# Nanobody variants against an Acinetobacter Xre-like antitoxin protein

The target is an antitoxin Xre-like helix-turn-helix domain-containing protein from Acinetobacter.

Target sequence, possibly a single domain: MNTSSEQTLNNKTILAKAFFNASEQLNLSQTQLAVILGISEPAINKLRSECQIDPLSQQGERALSVIRLFKSLYDLSGGDRDWIQQFLKTKNQVTRGIPLKQIETAHGLVTVLQFVESSIQR

Starting nanobody, numbered sequentially along the chain: QWQLVESGGGLVQAGGSLRLSCTASGFTFRNNTVGWYRQTAGNEREWVAFINYVGITLYADSVKGRFTISRDNAKNTVYLQMNSLKPEDTAVYYCATPIRRPEDYEPAEYYWGQGTPVTVSS

This is the structural model for those sequences.
């Protein structure tokens, strides 16, 4: 339990660092991060300054999905930031929308993530 | 030693077609995304099309339905089939491939070709 409490604090920090790094590399604005996590912009600032996101929370599950999305797009592109930006901004025939807009909802984030992850396993 | 060589450019009438090739020497595309870009005098390069290693393609809105990107890994070559050409497609066309950095998810650096000029006359 003591190790579990220390591990829980470490996990919250690990998630926050990974999320904000992925968000920066996806070029997501403060406003977009707020919409994606379903919280206010001041709350994004608090998460950033405290560097903790609870993985068991709703916003933590959203943050994990964004991290998975970034890693998958990075793997599909070989780290090509231009490709990643064009993927997000370009209407996708399979997901039937613009991925950058779609990830603003829970359903859309799952839809885009499923598309990208299934493409890696081909 | 390592380079990308574009070919297939030239002068064509509006409505015509050209097929560009991009061949790598000294390295293999195999697992890399390859992109086509174009540049007109006095402007920044603009992205045209991408193909990744599993065959996912992306196109700029200005060329969708007219251009097709493909790859032949056995020939270490990527093609851009350009149909229904318009005068506004006049540009120098470049191919590029990013080099993935292992494990750190840093943005990739690019190898660029020297370009092949395309002129579409009215």
């Amino acid at each position: 339990m003591n190790t579990s409490s220390e591990q829980t604090l470490n996990n919250k920090t690990i998630l926050a660092k990974a999320f904000f790094n992925a968000s920066e590399q996806l070029n997501l604005s403060q406003t977009q991060l707020a919409v994606i996590l379903g919280i206010s912009e001041p709350a994004i600032n608090k998460l950033r300054s405290e560097c903790q996101i609870d993985p068991l929370s709703q916003q933590g599950e959203r943050a994990l999905s964004v991290i998975r999305l970034f890693k998958s797009l990075y793997d599909l592109s070989g780290g090509d930031r231009d490709w990643i930006q064009q993927f997000l901004k370009t209407k996708n025939q399979v997901t039937r929308g613009i991925p950058l807009k779609q990830i603003e909802t829970a359903h859309g984030l799952v839809t885009v993530l499923q598309f990208v992850e299934s493409s890696i396993q081909r | 030693q390592w380079q990308l060589v574009e070919s297939g450019g030239g002068l064509v009438q509006a409505g015509g077609s050209l097929r560009l090739s991009c061949t790598a020497s000294g390295f293999t595309f195999r697992n890399n995304t390859v992109g086509w870009y174009r540049q007109t005098a006095g402007n920044e390069r603009e992205w045209v099309a991408f193909i990744n290693y599993v065959g996912i393609t992306l196109y700029a809105d200005s060329v969708k339905g007219r251009f097709t990107i493909s790859r032949d890994n056995a020939k270490n070559t990527v093609y851009l089939q350009m149909n229904s050409l318009k005068p506004e497609d006049t540009a120098v066309y470049y191919c590029a491939t990013p080099i993935r950095r292992p494990e750190d998810y840093e943005p990739a650096e690019y190898y660029w070709g020297q370009g092949t000029p395309v002129t579409v006359s009215s």

All structures and effects on binding here are computed guesses, presumably reasonable ones, rather than measurements.

## Trial 1: P98S

Put simply, P98S is predicted to make this binder stick to the target more tightly. The proline, in CDR3, rests against D80 in a target loop. Serine keeps that contact and adds a hydrogen bond to the aspartate. The bond need not be the cause, since shedding the rigid proline ring may itself help CDR3 settle. This variant becomes the incumbent.

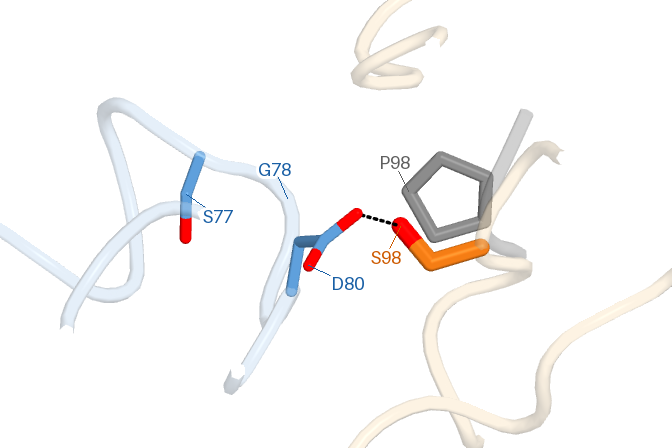
P98S beside target S77, G78 and D80, with the old side chain gray, the new one orange and target residues blue. Only one of the repeated predictions is pictured each time, with dashes for its possible hydrogen bonds; the text counts only contacts that most of the models share.

## Trial 2: N31Q

For N31Q, the model expects binding to hold. This CDR1 asparagine only grazes target S77 and G78, and the longer glutamine just brushes G78. Elsewhere, binder L58 picks up a contact with target T90, to no evident benefit. Exchanging amides at the rim seems to matter little, and the incumbent stays.

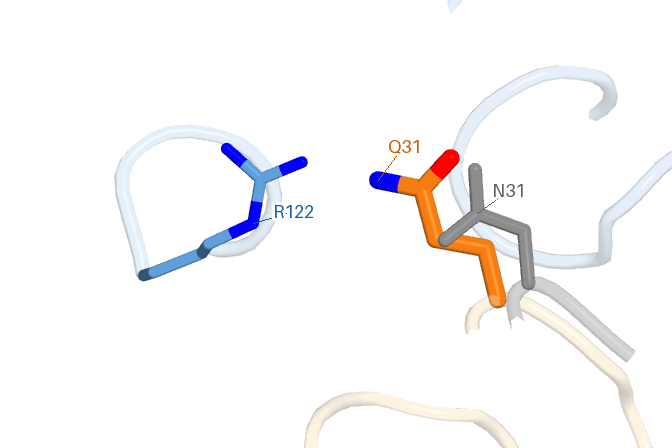
N31Q, shown with target R122.

## Trial 3: A108L

Introducing A108L into the binder sharply lowers its predicted affinity for the target. The CDR3 alanine lies against target G79, with a hydrogen bond joining their backbones. With leucine, the model cannot place the binder reliably, so there are no new contacts to read. Such a close approach of main chains probably leaves no room for a bulky side chain. Alanine is retained.

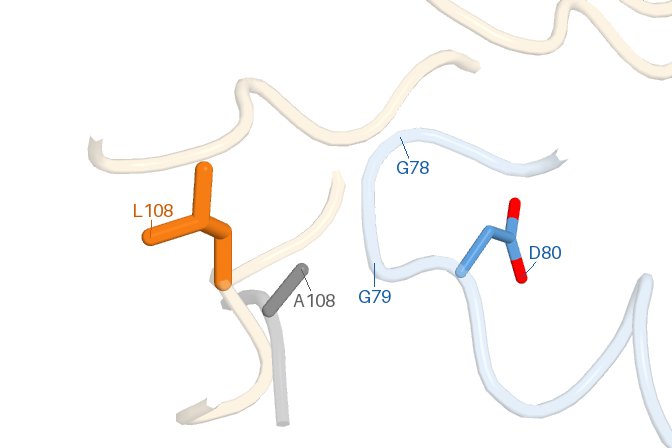
A108L beside target G78, G79 and D80.

## Trial 4: S98R

The S98R variant's modelled grip on the target is far looser than the incumbent's. Serine sits against target D80 and hydrogen bonds to it, whereas arginine yields no trustworthy arrangement of the complex. A positive charge beside an aspartate looks attractive on paper, but this CDR3 site is probably too cramped for so long a residue. The incumbent keeps S98.

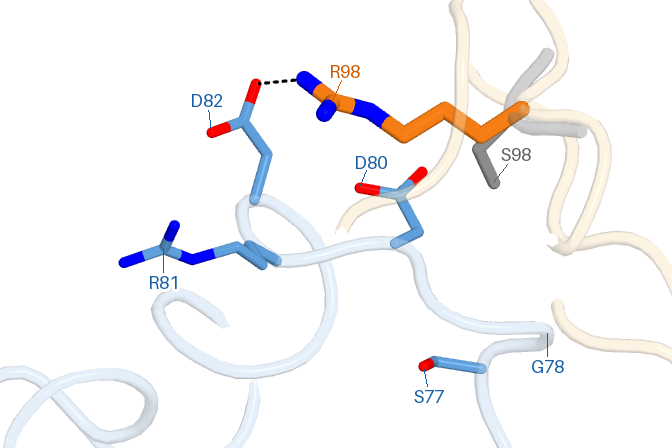
S98R with target S77, G78, D80, R81 and D82.

## Trial 5: A108V

A108V is expected to make the binder stick less tightly. Valine still touches target G79, but the backbone hydrogen bond that alanine makes there is gone. Branching so near the main chain may hold the two backbones apart, which would fit the leucine result as another case of crowding. Alanine again stays.

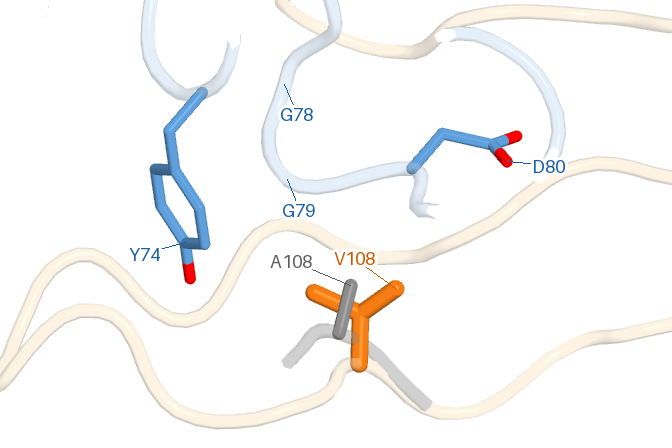
A108V with target Y74, G78, G79 and D80.

## Trial 6: Y59P

For Y59P, the model expects binding to fall steeply. This CDR2 tyrosine has no persistent contact with the target, yet proline leaves the binder without a dependable docked position. The cause is presumably indirect: proline lacks a backbone NH and restricts the chain, so it could distort the strand that presents binder L58 to target W83, Q86 and F87. The replacement is dropped.

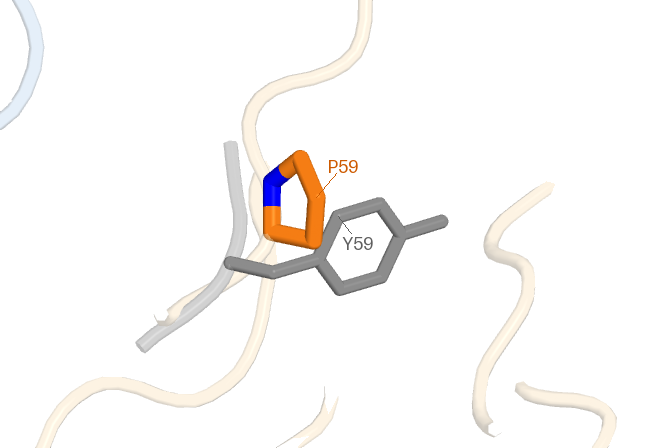
Y59P, with no target residue near enough to be drawn.

## Trial 7: Y110K

Introducing Y110K raises the binder's computed affinity. In the incumbent, this CDR3 tyrosine lies against target D80 and D82, hydrogen bonding to D80 and to the backbone of target R81 and D82. Lysine trades all of that for salt bridges with both aspartates. A flexible, positively charged side chain seems to suit this acidic patch better than a neutral ring. Y110K joins P98S in the incumbent.

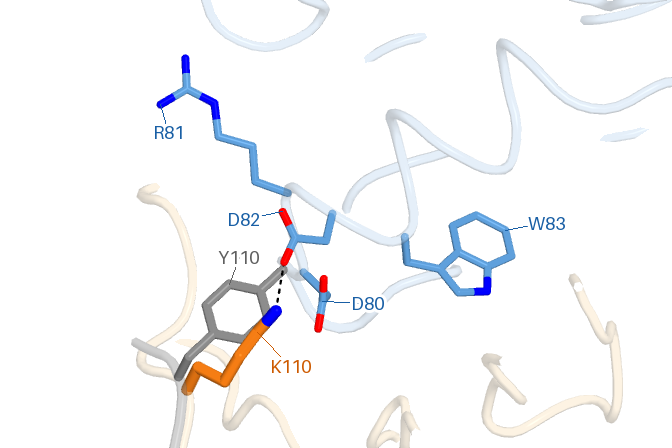
Y110K beside target D80, R81, D82 and W83.

## Trial 8: I56M

The I56M variant's predicted grip is tighter than before. Isoleucine at this CDR2 position contacts target L76 and W83. Methionine keeps both and also reaches target F115. All three are hydrophobic residues on helices, and a longer, unbranched side chain can plausibly follow their surface more closely. I56M is carried forward.

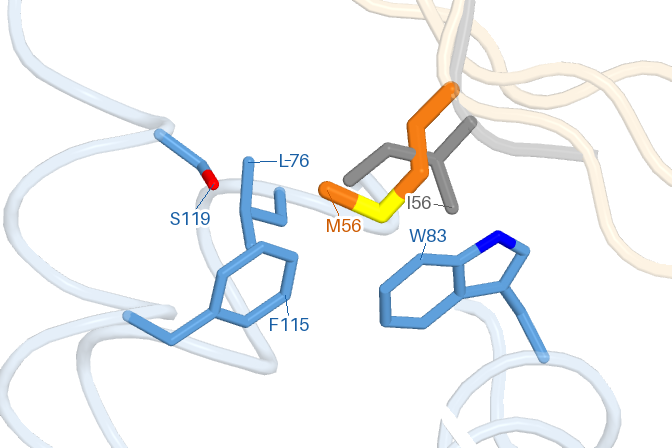
I56M among target L76, W83, F115 and S119.

## Trial 9: F50W

In short, F50W makes the binder stick far less tightly in the model. The CDR2 phenylalanine nestles against target D82, W83 and Q86. Tryptophan keeps only W83 of these and meets target S77 instead. The disturbance spreads: binder Y37 loses its hydrogen bond to target D82, binder N52 comes off target W83, and binder Y53 comes off target L76. The larger ring appears to wedge the surfaces out of register, and F50 stays.

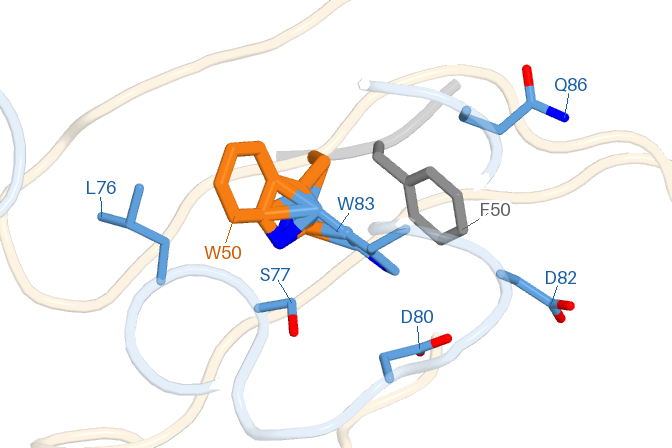
F50W with target L76, S77, D80, D82, W83 and Q86.

## Trial 10: D104R

For D104R, binding is expected to hold. Neither aspartate nor arginine at this CDR3 position makes lasting contact with the target, which is probably why even a charge reversal passes unnoticed. The incumbent is unchanged.

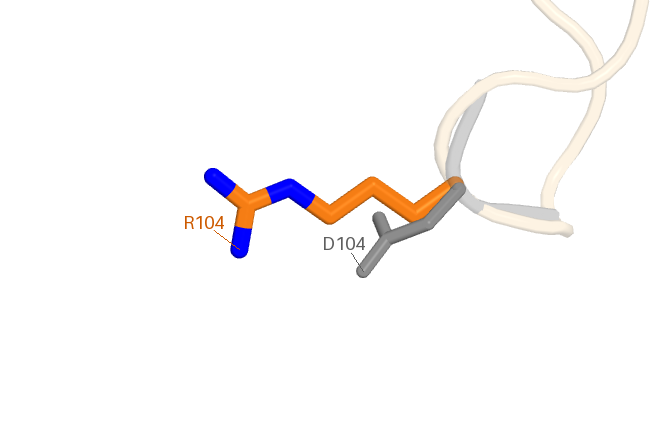
D104R, with no target residue close enough to show.

## Trial 11: N31D

Introducing N31D keeps the predicted affinity about where it is. Aspartate, like asparagine, only skims target G78. The two are nearly the same shape, and the added negative charge apparently costs little at the edge of the interface. The incumbent stands.

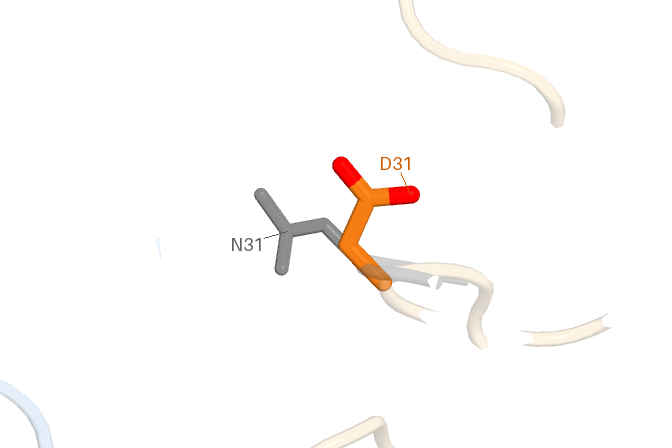
N31D, with no target residue within drawing range.

## Trial 12: Y53H

The Y53H variant's computed grip is neither appreciably tighter nor looser than before. Histidine leans on target L76 just as the CDR2 tyrosine does, so a smaller ring seems to suffice. Nearby, the backbone of binder V54 gains a hydrogen bond to target R122 and binder M56 reaches target F87, while binder N52 loses touch with target W83. These shifts may offset one another, and the incumbent keeps Y53.

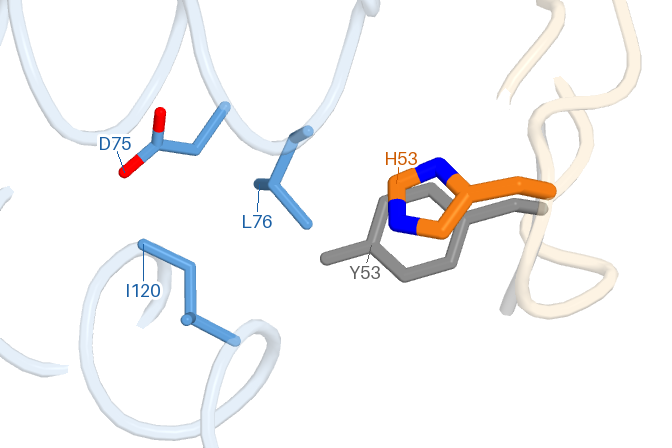
Y53H beside target D75, L76 and I120.

## Trial 13: F50Y

Put simply, F50Y is predicted to make the binder stick less tightly. Tyrosine meets the same target residues as phenylalanine, D82, W83 and Q86, so the contacts do not explain the loss. Taken with the tryptophan result, it suggests a snug site where even an added hydroxyl is hard to accommodate. Phenylalanine is retained.

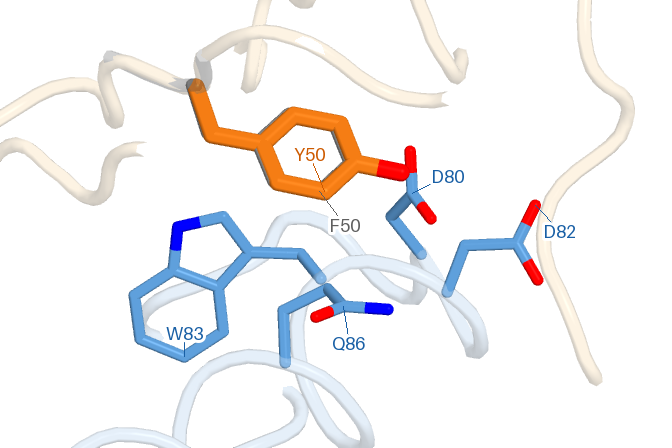
F50Y with target D80, D82, W83 and Q86.

## Trial 14: S98A

For S98A, the model expects binding to stay level. Alanine still sits against target D80 but cannot make the serine's hydrogen bond. That bond therefore seems to contribute little, and the gain in trial 1 more likely comes from exchanging proline for a small, less constrained residue. The incumbent keeps serine.

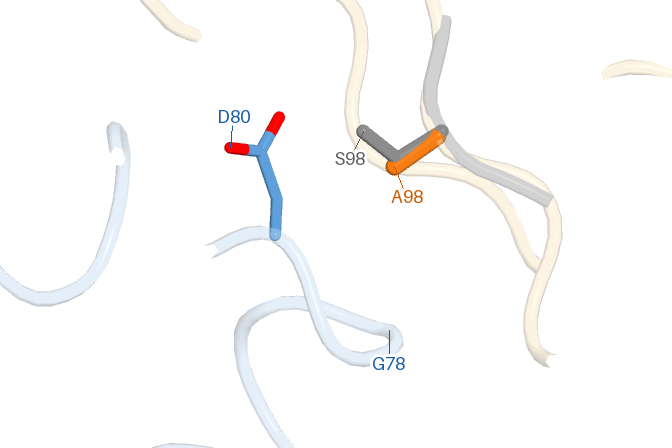
S98A beside target G78 and D80.

## Trial 15: Y105W

Introducing Y105W leaves the modelled affinity essentially unchanged. Either ring at this CDR3 position lies across target F70, K71 and Y74, and the binder backbone keeps its hydrogen bond to target Q25. This helical face apparently has room for a larger aromatic group but offers it nothing extra. Y105 stays.

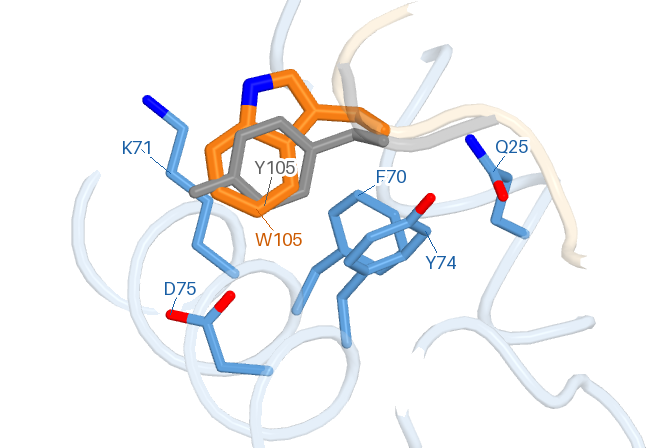
Y105W with target Q25, F70, K71, Y74 and D75.

## Trial 16: N31R

The N31R variant's grip is predicted to be tighter than the incumbent's. Asparagine makes only glancing contact with target G78, and arginine does little more, brushing target S77 and G78. These contacts do not account for the gain. A longer-range attraction to acidic target residues is conceivable, although the neutral outcomes with aspartate and glutamine suggest that neither charge nor length alone explains it. N31R enters the incumbent.

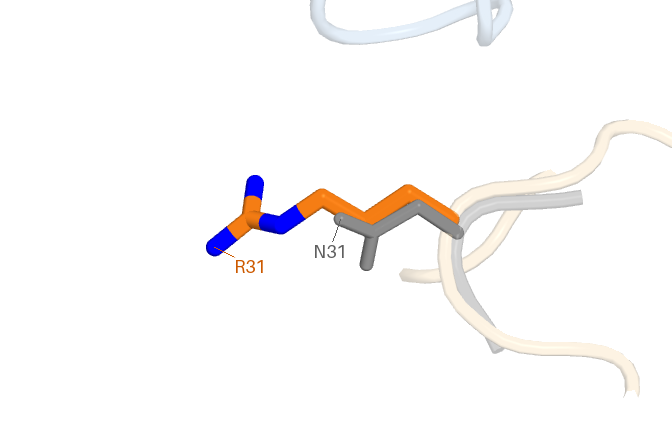
N31R, with no target residue near enough to appear.

## Trial 17: M56F

M56F makes the binder stick less tightly, according to the model. Phenylalanine retains the methionine's contacts with target W83 and F115 and adds target F87, but binder T33 loses its contact with target D80. A rigid ring may nudge the binder aside where methionine can bend to fit, so touching more of the hydrophobic patch need not help. M56 is kept.

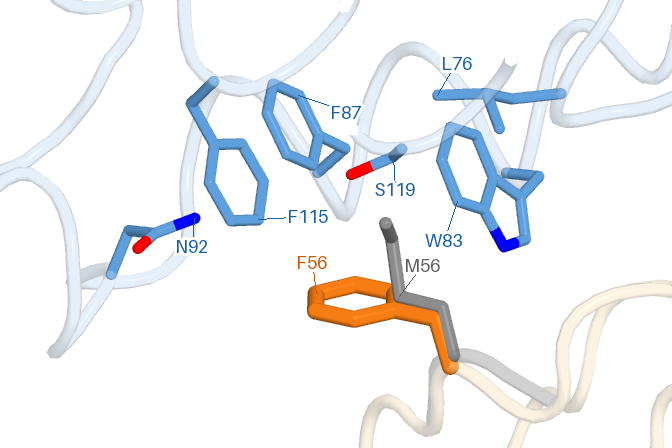
M56F among target L76, W83, F87, N92, F115 and S119.

## Trial 18: N52Y

For N52Y, the model expects binding to fall a long way. The CDR2 asparagine hydrogen bonds to the backbone of target L76 and rests on target W83. Tyrosine instead lies against target L76 and S77 and bonds to the W83 backbone.

The surroundings rearrange as well. Binder T33 moves its hydrogen bond from the backbone of target S77 to that of L76 and leaves target D80, while binder F50 leaves target D82. New hydrogen bonds, from binder Y37 to target W83 and from the backbone of binder R101 to target Y74, evidently do not compensate. The ring probably forces a poorer fit across the middle of the interface, and N52 stays.

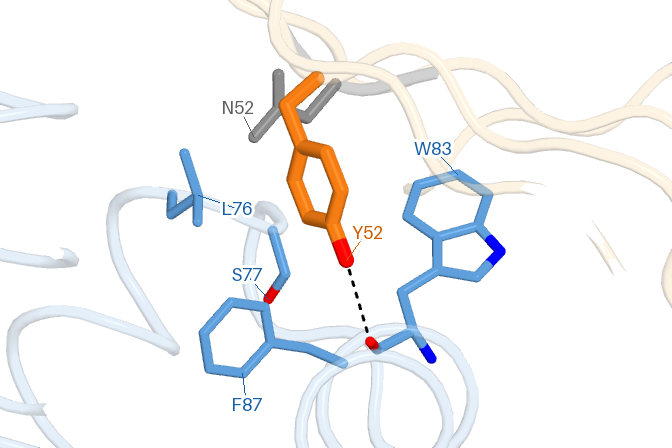
N52Y beside target L76, S77, W83 and F87.

## The final design

The best design carries N31R+I56M+P98S+Y110K. It is predicted to bind far better than the starting nanobody, and its interface is modelled with confidence.

Final sequence: QWQLVESGGGLVQAGGSLRLSCTASGFTFRRNTVGWYRQTAGNEREWVAFINYVGMTLYADSVKGRFTISRDNAKNTVYLQMNSLKPEDTAVYYCATSIRRPEDYEPAEKYWGQGTPVTVSS

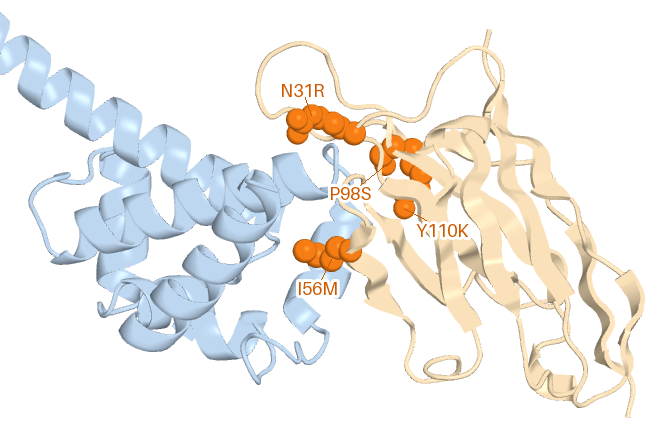
The whole final complex, with the target pale blue, the binder pale orange and the side chains of N31R+I56M+P98S+Y110K as orange spheres.

## What this target wants from a binder

The predictions favor a close fit around the target's loop from G78 to D80. On the binder, that means alanine at 108, where the backbone pairs with target G79, a small residue such as serine or alanine at 98, and lysine at 110 to bridge target D80 and D82. Arginine is preferred at binder position 31 on the rim, for reasons the contacts leave open.

Around target W83, the predictions favor carefully sized CDR2 side chains: phenylalanine at 50, a compact, hydrogen-bonding asparagine at 52, and a flexible methionine at 56 that reaches target F115. There is more latitude at binder 53, where tyrosine or histidine covers target L76, and at binder 105, where tyrosine or tryptophan covers target F70, K71 and Y74. Binder T33, Y37, W47, L58, E106 and P107 also line the interface, as does R100 with its salt bridge to target D75, but no trial tests their preferences.

The replacements to avoid, on these predictions, are proline at binder 59 or 98, branched side chains at 108, arginine at 98, anything larger than phenylalanine at 50, and aromatic rings in place of N52 or M56.